# Nanobody variants against darcynin

The starting design is a 123-residue nanobody that sits across a helix and neighboring strands of darcynin, a bacterial protein. CDR1 and CDR2 face the helix, while CDR3 reaches from the helix to a strand and pairs with its backbone.

Target sequence: MSEQQETFPLTVFMLVKTQPEWLGFDIDTRFRLLEEHVAPILRKHRDEVGLRFYDIEFYNARVTDIWQWQARSHHAYELVVEALRETPFWDRYFAIVEILPGVENAYASNYGRTPLAA

Starting nanobody: EVKLVESGGGLVQPGGSLRLSCAASGGSSRPLSSGWYRQTPGKQRDLVADIMSNGEPEYGDSVKGRFTISRDNTKNTVYLQMNSLKPEDTAVYYCARLLFVPSGGSAAIWSYWGQGTQVTVSS

In silico complex, binder last:
């Protein structure tokens, strides 16, 4: 019986930079646009993909946000990205700067070890 | 921590009605959507009904006209009224919510699921 929420094995860090049109929106408009364009995609793929945001504009001029996608599979992630590319969030409100997939704790698992963790 | 609790399932005769409830406790995030999905053994979960933050509902084709989703934001509860039930409606019904969740120095848009409630339509 799961505690609260299923976790997903694939993590993809999408590094993005805010564009001038996005910077011109007030906070209520930004949340409305997220509800209009991004939430429906995550609702459609709700048992396969989740999204976490990090604000990093305070620390980096090249990249202002990290969108951390967590997905059940590469295919699930790819379907979400296909949908996302049809919204203004792809290359209009934000420039897509870099995409970094990763494998959590692969070094430990490749050597048959338990990850060093708390 | 957000916890979703379903209630209202059970055994009912064809043509009967049931009302499912899904209450959320813990957490403070307002849902971006709330809904009901159902699953029979060996199959993926299918959409039954979902209601977005703006109040617009969406229904699966097989339940349209027979089921109604509604919500009570003051009780943080979502309801599914199921009328004219058929044997093919037999399934485990799961409550799901898409939440915007603050988390320390970050935020998430994430789906949360209940543990499910059995609905059985049989004479």
């Amino acid at each position: 019986m799961s505690e609260q929420q299923e976790t997903f094995p694939l993590t993809v860090f999408m590094l993005v930079k805010t564009q001038p049109e996005w910077l011109g929106f007030d906070i209520d408009t930004r949340f409305r646009l997220l509800e209009e364009h991004v939430a429906p995609i995550l609702r459609k793929h709700r048992d396969e993909v989740g999204l976490r945001f990090y604000d990093i504009e305070f620390y980096n001029a090249r990249v202002t946000d990290i969108w951390q996608w967590q997905a059940r599979s590469h295919h699930a992630y790819e379907l979400v990205v296909e949908a996302l590319r049809e919204t203004p969030f792809w290359d209009r409100y934000f420039a897509i700067v870099e995409i970094l997939p990763g494998v959590e704790n692969a070094y430990a698992s490749n050597y048959g070890r338990t990850p060093l963790a708390a | 921590e957000v916890k979703l609790v379903e209630s209202g399932g059970g055994l009912v005769q064809p043509g009967g009605s049931l009302r499912l409830s899904c209450a959320a406790s813990g957490g403070s995030s307002r849902p971006l959507s709330s809904g009901w999905y159902r699953q029979t053994p060996g199959k993926q979960r299918d959409l039954v009904a979902d209601i977005m933050s703006n109040g617009e509902p969406e229904y699966g084709d097989s339940v349209k006209g027979r089921f109604t989703i509604s919500r009570d934001n003051t009780k943080n509860t979502v309801y599914l009224q199921m009328n004219s039930l058929k044997p093919e409606d037999t399934a485990v019904y799961y409550c799901a919510r898409l939440l915007f969740v603050p988390s320390g120095g970050s935020a998430a848009i994430w789906s949360y699921w209940g543990q499910g409630t059995q609905v059985t339509v049989s004479s």

Numbering is sequential along each chain and follows no antibody scheme. Binder D50 and E58 form salt bridges with target R43, and binder L98, F100, I109 and W110 supply hydrophobic packing. All structures and outcomes here are computed, and none has been confirmed by experiment. Each step mutates the running best, initially the starting design.

Step 1. Judged against the running best, the S103→R variant's predicted hold on the target is neither firmer nor looser. In CDR3, serine only grazes target R52. Arginine packs against it but brings like charges together, so the effects may cancel. The mutation is not kept.

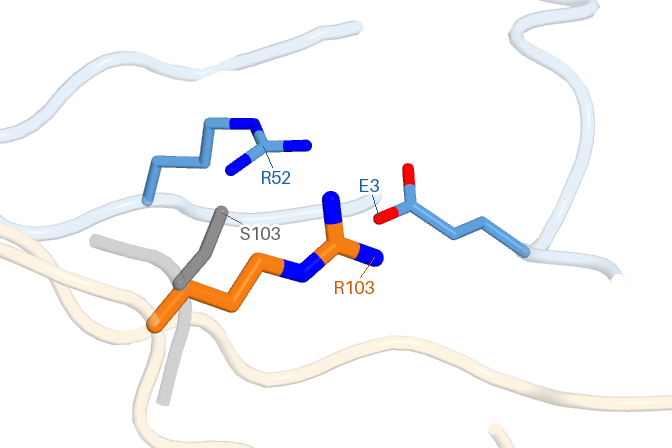
S103→R near target E3 and R52, with the old side chain gray, the new one orange and target residues blue. These views use one predicted model apiece and draw its polar contacts as dashes; some don't hold up in repeat predictions, and the text doesn't count them.

Step 2. The modeled complex suggests that L98→I, versus the running best, loosens binding. This CDR3 leucine rests on A39, L42 and R43 of the target helix. Isoleucine branches closer to the backbone and may fit less well, although the variant cannot be placed reliably. Leucine stays.

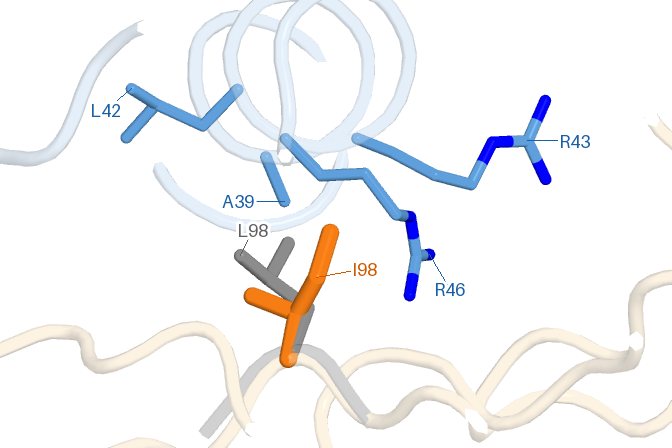
L98→I laid onto the earlier pose, with target A39, L42, R43 and R46.

Step 3. With L98→M, predicted binding goes down. Methionine is also hydrophobic, but longer and more flexible, and the pose is again uncertain. The helix patch seems to favor leucine's particular shape, and L98 is retained.

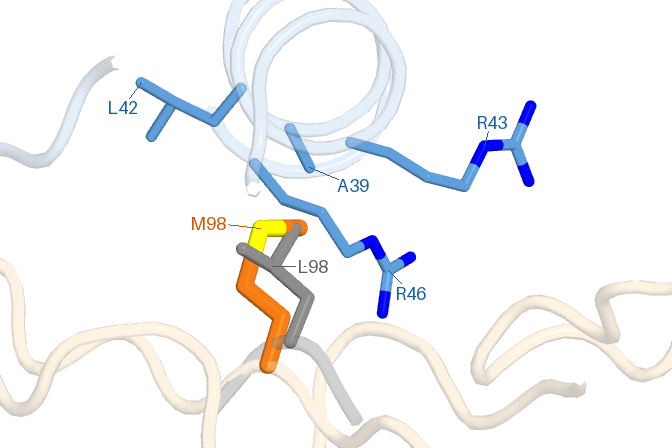
L98→M with target A39, L42, R43 and R46.

Step 4. As for D50→W, the binder is predicted to end up binding worse. The CDR2 aspartate forms salt bridges with target R43 and R46, which a bulky, neutral ring cannot replace. That is a likely cause, though no dependable pose shows it. D50 stays.

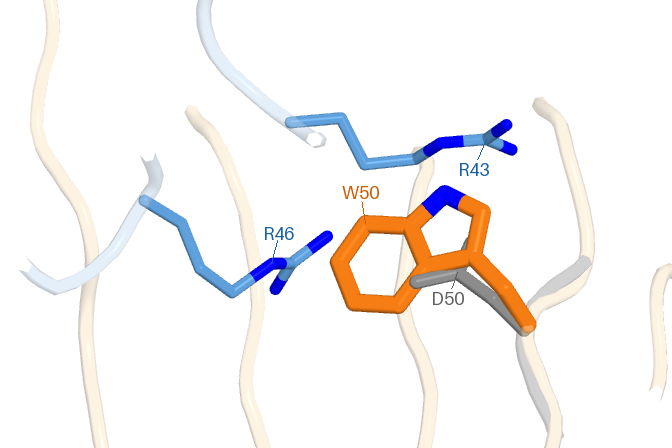
D50→W laid onto the earlier pose, with target R43 and R46.

Step 5. The L32→Y + L98→H + I109→S variant is expected to lose affinity. In the running best, CDR1's L32 lies on target E35 and A39, L98 on the same helix, and CDR3's I109 on target L42 and F53. More polar replacements may weaken this packing, but their placement is uncertain and no single mutation can be blamed. All are dropped.

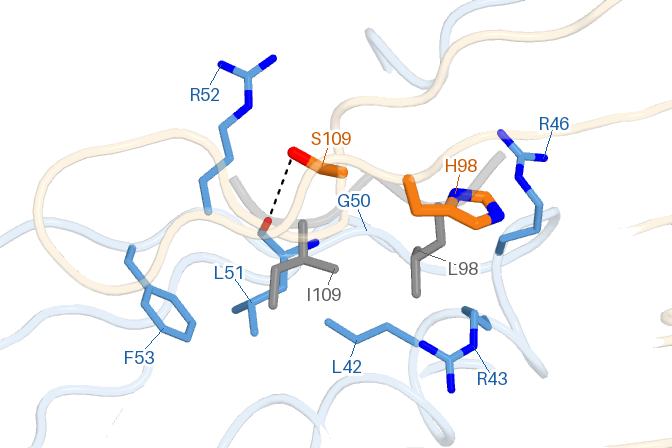
I109→S and L98→H with target L42, R43, R46 and G50 through F53.

Step 6. Set against the running best, A107→E gives indistinguishable computed binding. This CDR3 position hydrogen-bonds to target F53 through the backbone, which glutamate can do as well as alanine. Binder S106 loses its hydrogen bond to target R52 at no evident cost. Alanine stays.

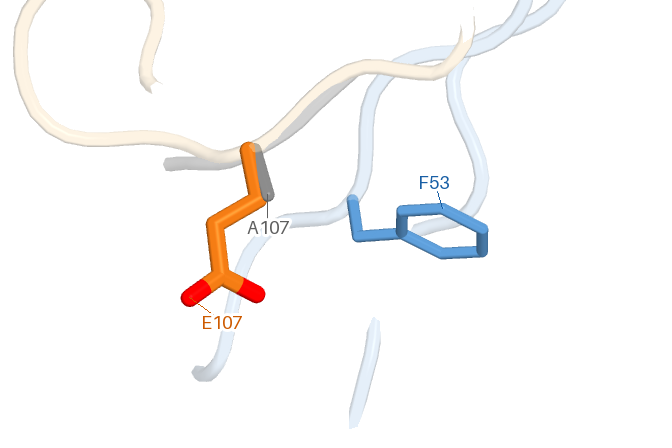
A107→E beside target F53.

Step 7. Judged against the running best, the A108→E variant's predicted hold is firmer. The CDR3 alanine simply packs against target R52. Glutamate keeps that contact, adds a salt bridge to it and hydrogen-bonds to target Q5, so charge pairing probably helps. Elsewhere, binder M52 meets target P40, binder A107 packs against target F53, and binder W110 bonds to the backbone of target E6, while the S106 hydrogen bond to target R52 goes. This variant becomes the running best.

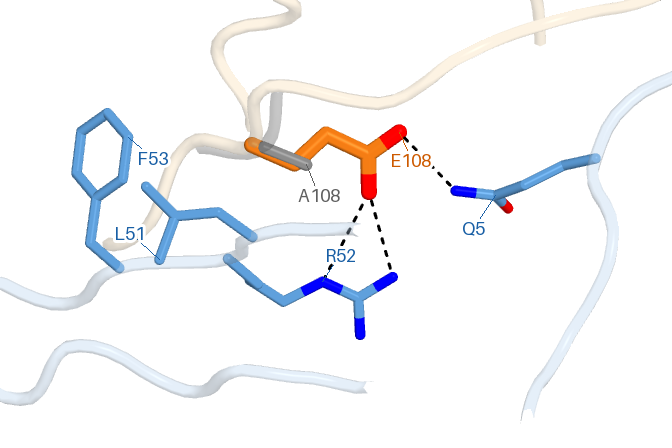
A108→E with target Q5, L51, R52 and F53.

Step 8. The modeled complex suggests that S53→N tightens binding. In the running best, this CDR2 serine only brushes target E35, whereas asparagine hydrogen-bonds to it, presumably because its amide reaches farther. Binder M52 also gains contact with target A39, and binder W110 with target R52. The mutation is carried forward.

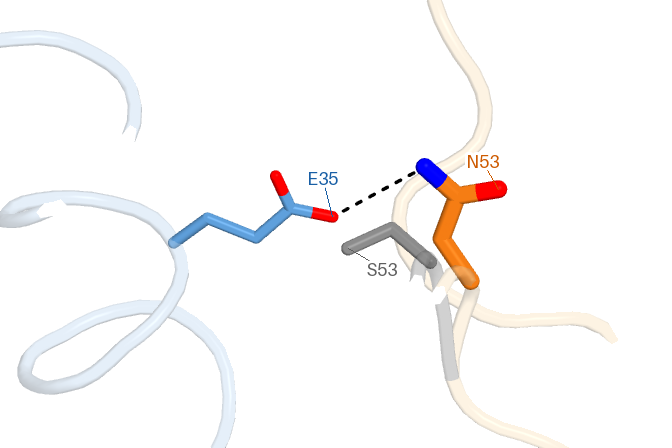
S53→N beside target E35.

Step 9. With S111→Q, predicted binding goes down sharply. The small CDR3 serine sits against target R46, which binder Y37 and A96 also flank. Glutamine may be too large for the space, but the variant has no trustworthy pose to check. It is set aside.

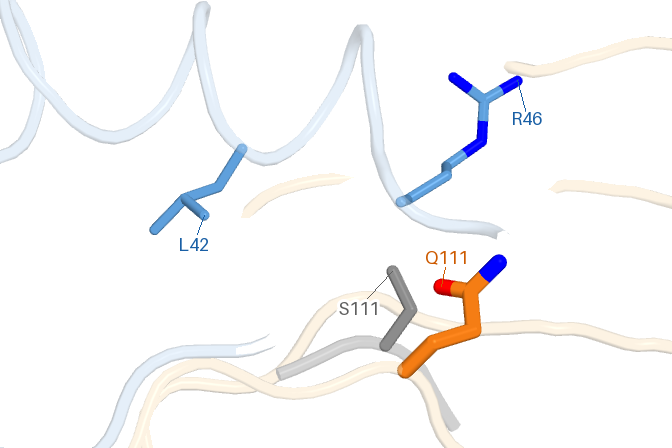
S111→Q with target L42 and R46.

Step 10. As for S29→F + L32→F + S103→R, the binder ends up binding better in the prediction. CDR1 position 29 makes no lasting contact before or after. F32 covers target E35 and A39 as leucine did, with a broader surface, and R103 just reaches target Q5 where serine had no steady partner. The contacts do not clearly explain the gain, and no mutation can be credited alone. All three are carried forward.

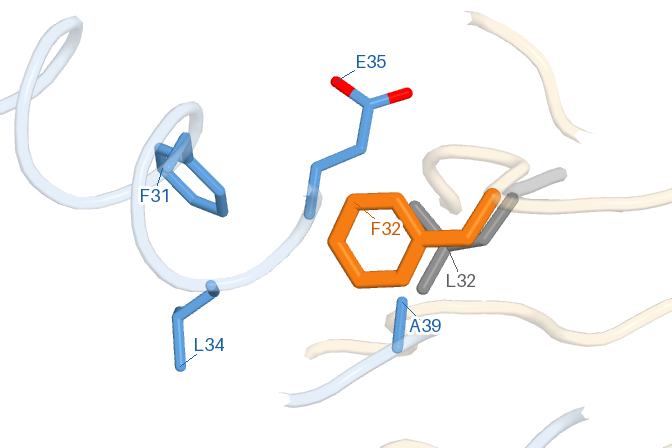
L32→F with target F31, L34, E35 and A39.

Step 11. The S111→G variant is expected to lose much of its affinity. Serine now both packs against target R46 and hydrogen-bonds to it, while glycine does neither. Binder E108, W110 and Y112 also lose contact with target Q5, perhaps because the loop is more flexible. With step 9, this suggests the position needs a small polar side chain. Serine stays.

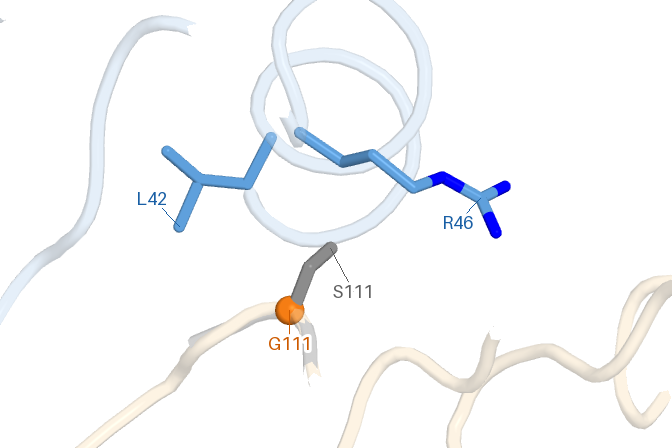
S111→G with target L42 and R46.

Step 12. Set against the running best, N53→H + S106→F + W110→H gives far inferior computed binding. Beforehand, N53 bonds to target E35, CDR3's S106 touches target Y54, and W110 spreads over target Q5, F8, G50, L51, R52 and Q70. Histidine's smaller ring is unlikely to cover that area, but the pose is unresolved and any of the mutations could contribute. None is kept.

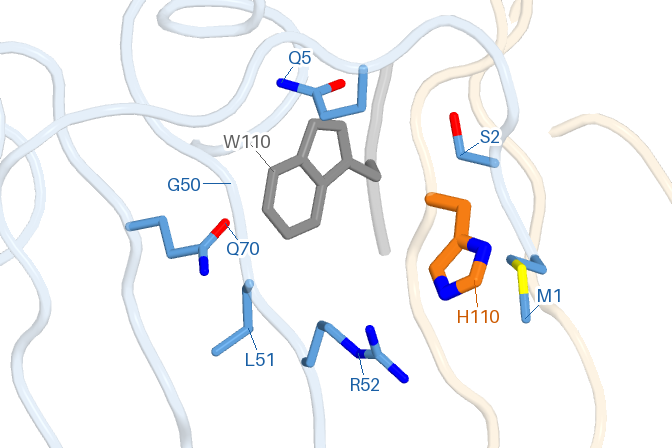
W110→H with target residues including Q5, G50, L51, R52 and Q70.

Step 13. Judged against the running best, the A107→I variant's predicted hold is far looser. Isoleucine keeps alanine's backbone bond and packing with target F53, but binder F100 loses contact with that residue, and binder S111 loses its bond to target R46. Glutamate is tolerated in step 6, on an earlier design, so branching near the backbone may matter more than size. Alanine is retained.

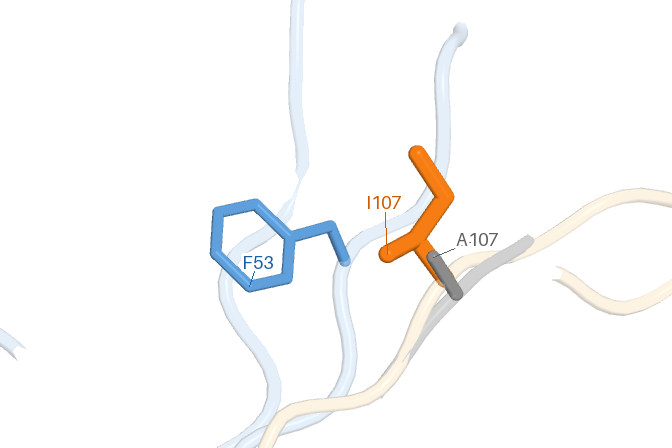
A107→I beside target F53.

Step 14. The modeled complex suggests that L98→M, made on the current running best, greatly loosens binding. Methionine touches target A39, L42 and R43 just as leucine does, while binder S111 loses its hydrogen bond to target R46. These contacts hardly account for so large a drop, but its direction agrees with step 3. Leucine stays.

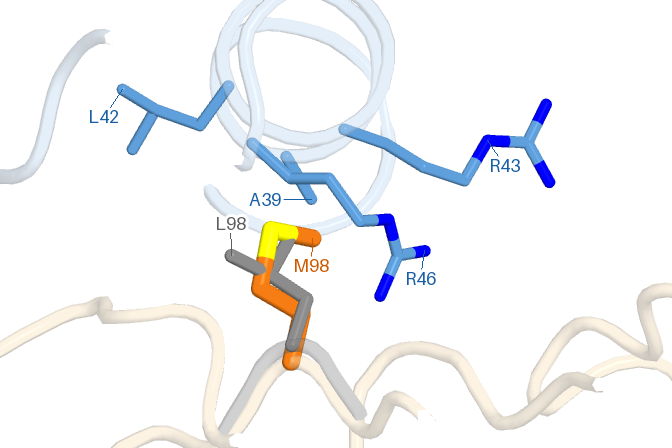
L98→M beside target A39, L42, R43 and R46.

Step 15. With D50→R + A107→G + E108→R, predicted binding goes down steeply. The acids that pair with target R43, R46 and R52 become positive, and glycine removes the methyl group beside target F53. Repulsion is plausible, but there is no reliable pose and the effects cannot be separated. The set is dropped.

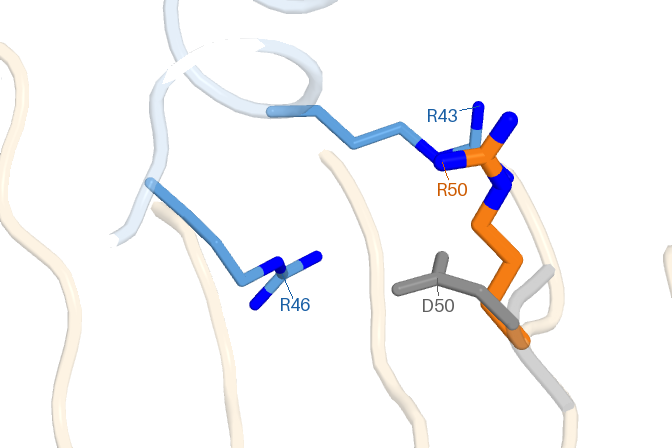
D50→R laid onto the earlier pose, with target R43 and R46.

Step 16. The W110→L variant is expected to lose affinity. Of the CDR3 tryptophan's broad footprint, leucine keeps only target Q5, and it has no ring NH to offer the backbone of target E6. Binder E108 also loses its bond to target Q5. A large aromatic side chain appears to matter here, and W110 stays.

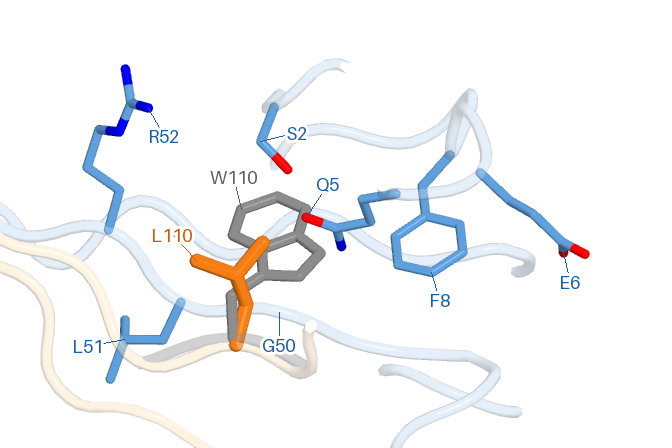
W110→L with target residues including Q5, E6, F8, G50, L51 and R52.

The best design overall comes from step 10 and carries S29→F + L32→F + S53→N + S103→R + A108→E. Its predicted binding is far better than the starting design's, and its interface is modeled with confidence.

Final nanobody: EVKLVESGGGLVQPGGSLRLSCAASGGSFRPFSSGWYRQTPGKQRDLVADIMNNGEPEYGDSVKGRFTISRDNTKNTVYLQMNSLKPEDTAVYYCARLLFVPRGGSAEIWSYWGQGTQVTVSS

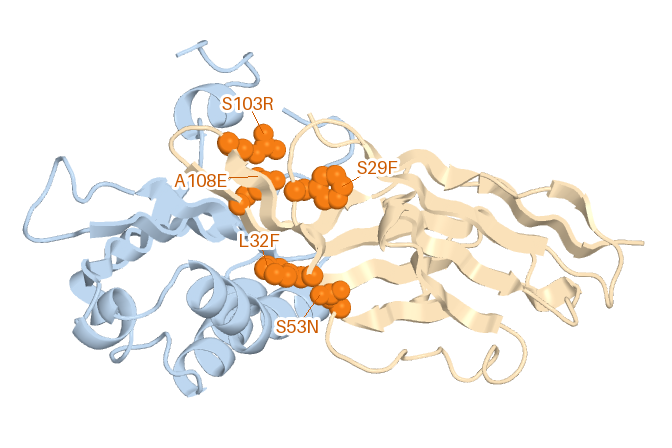
The final complex, with the target pale blue, the binder pale orange and side chains that differ from the start as orange spheres.

The predictions favor a binder that meets darcynin's arginines with acids: D50 for target R43 and R46, E58 for R43, and E108 for R52. They also favor asparagine at binder position 53 to reach target E35, and serine at 111 against target R46. For packing, they prefer leucine at 98 on the helix and tryptophan at 110 across the strands and N-terminal loop. Binder F32, F100 and I109 add hydrophobic contact, though none is tested alone, and A107 and I109 pair with the target strand through their backbones. The changes to avoid are removing or reversing the acidic charges, reshaping L98 even conservatively, shrinking W110, enlarging or removing the S111 side chain, and placing isoleucine at 107.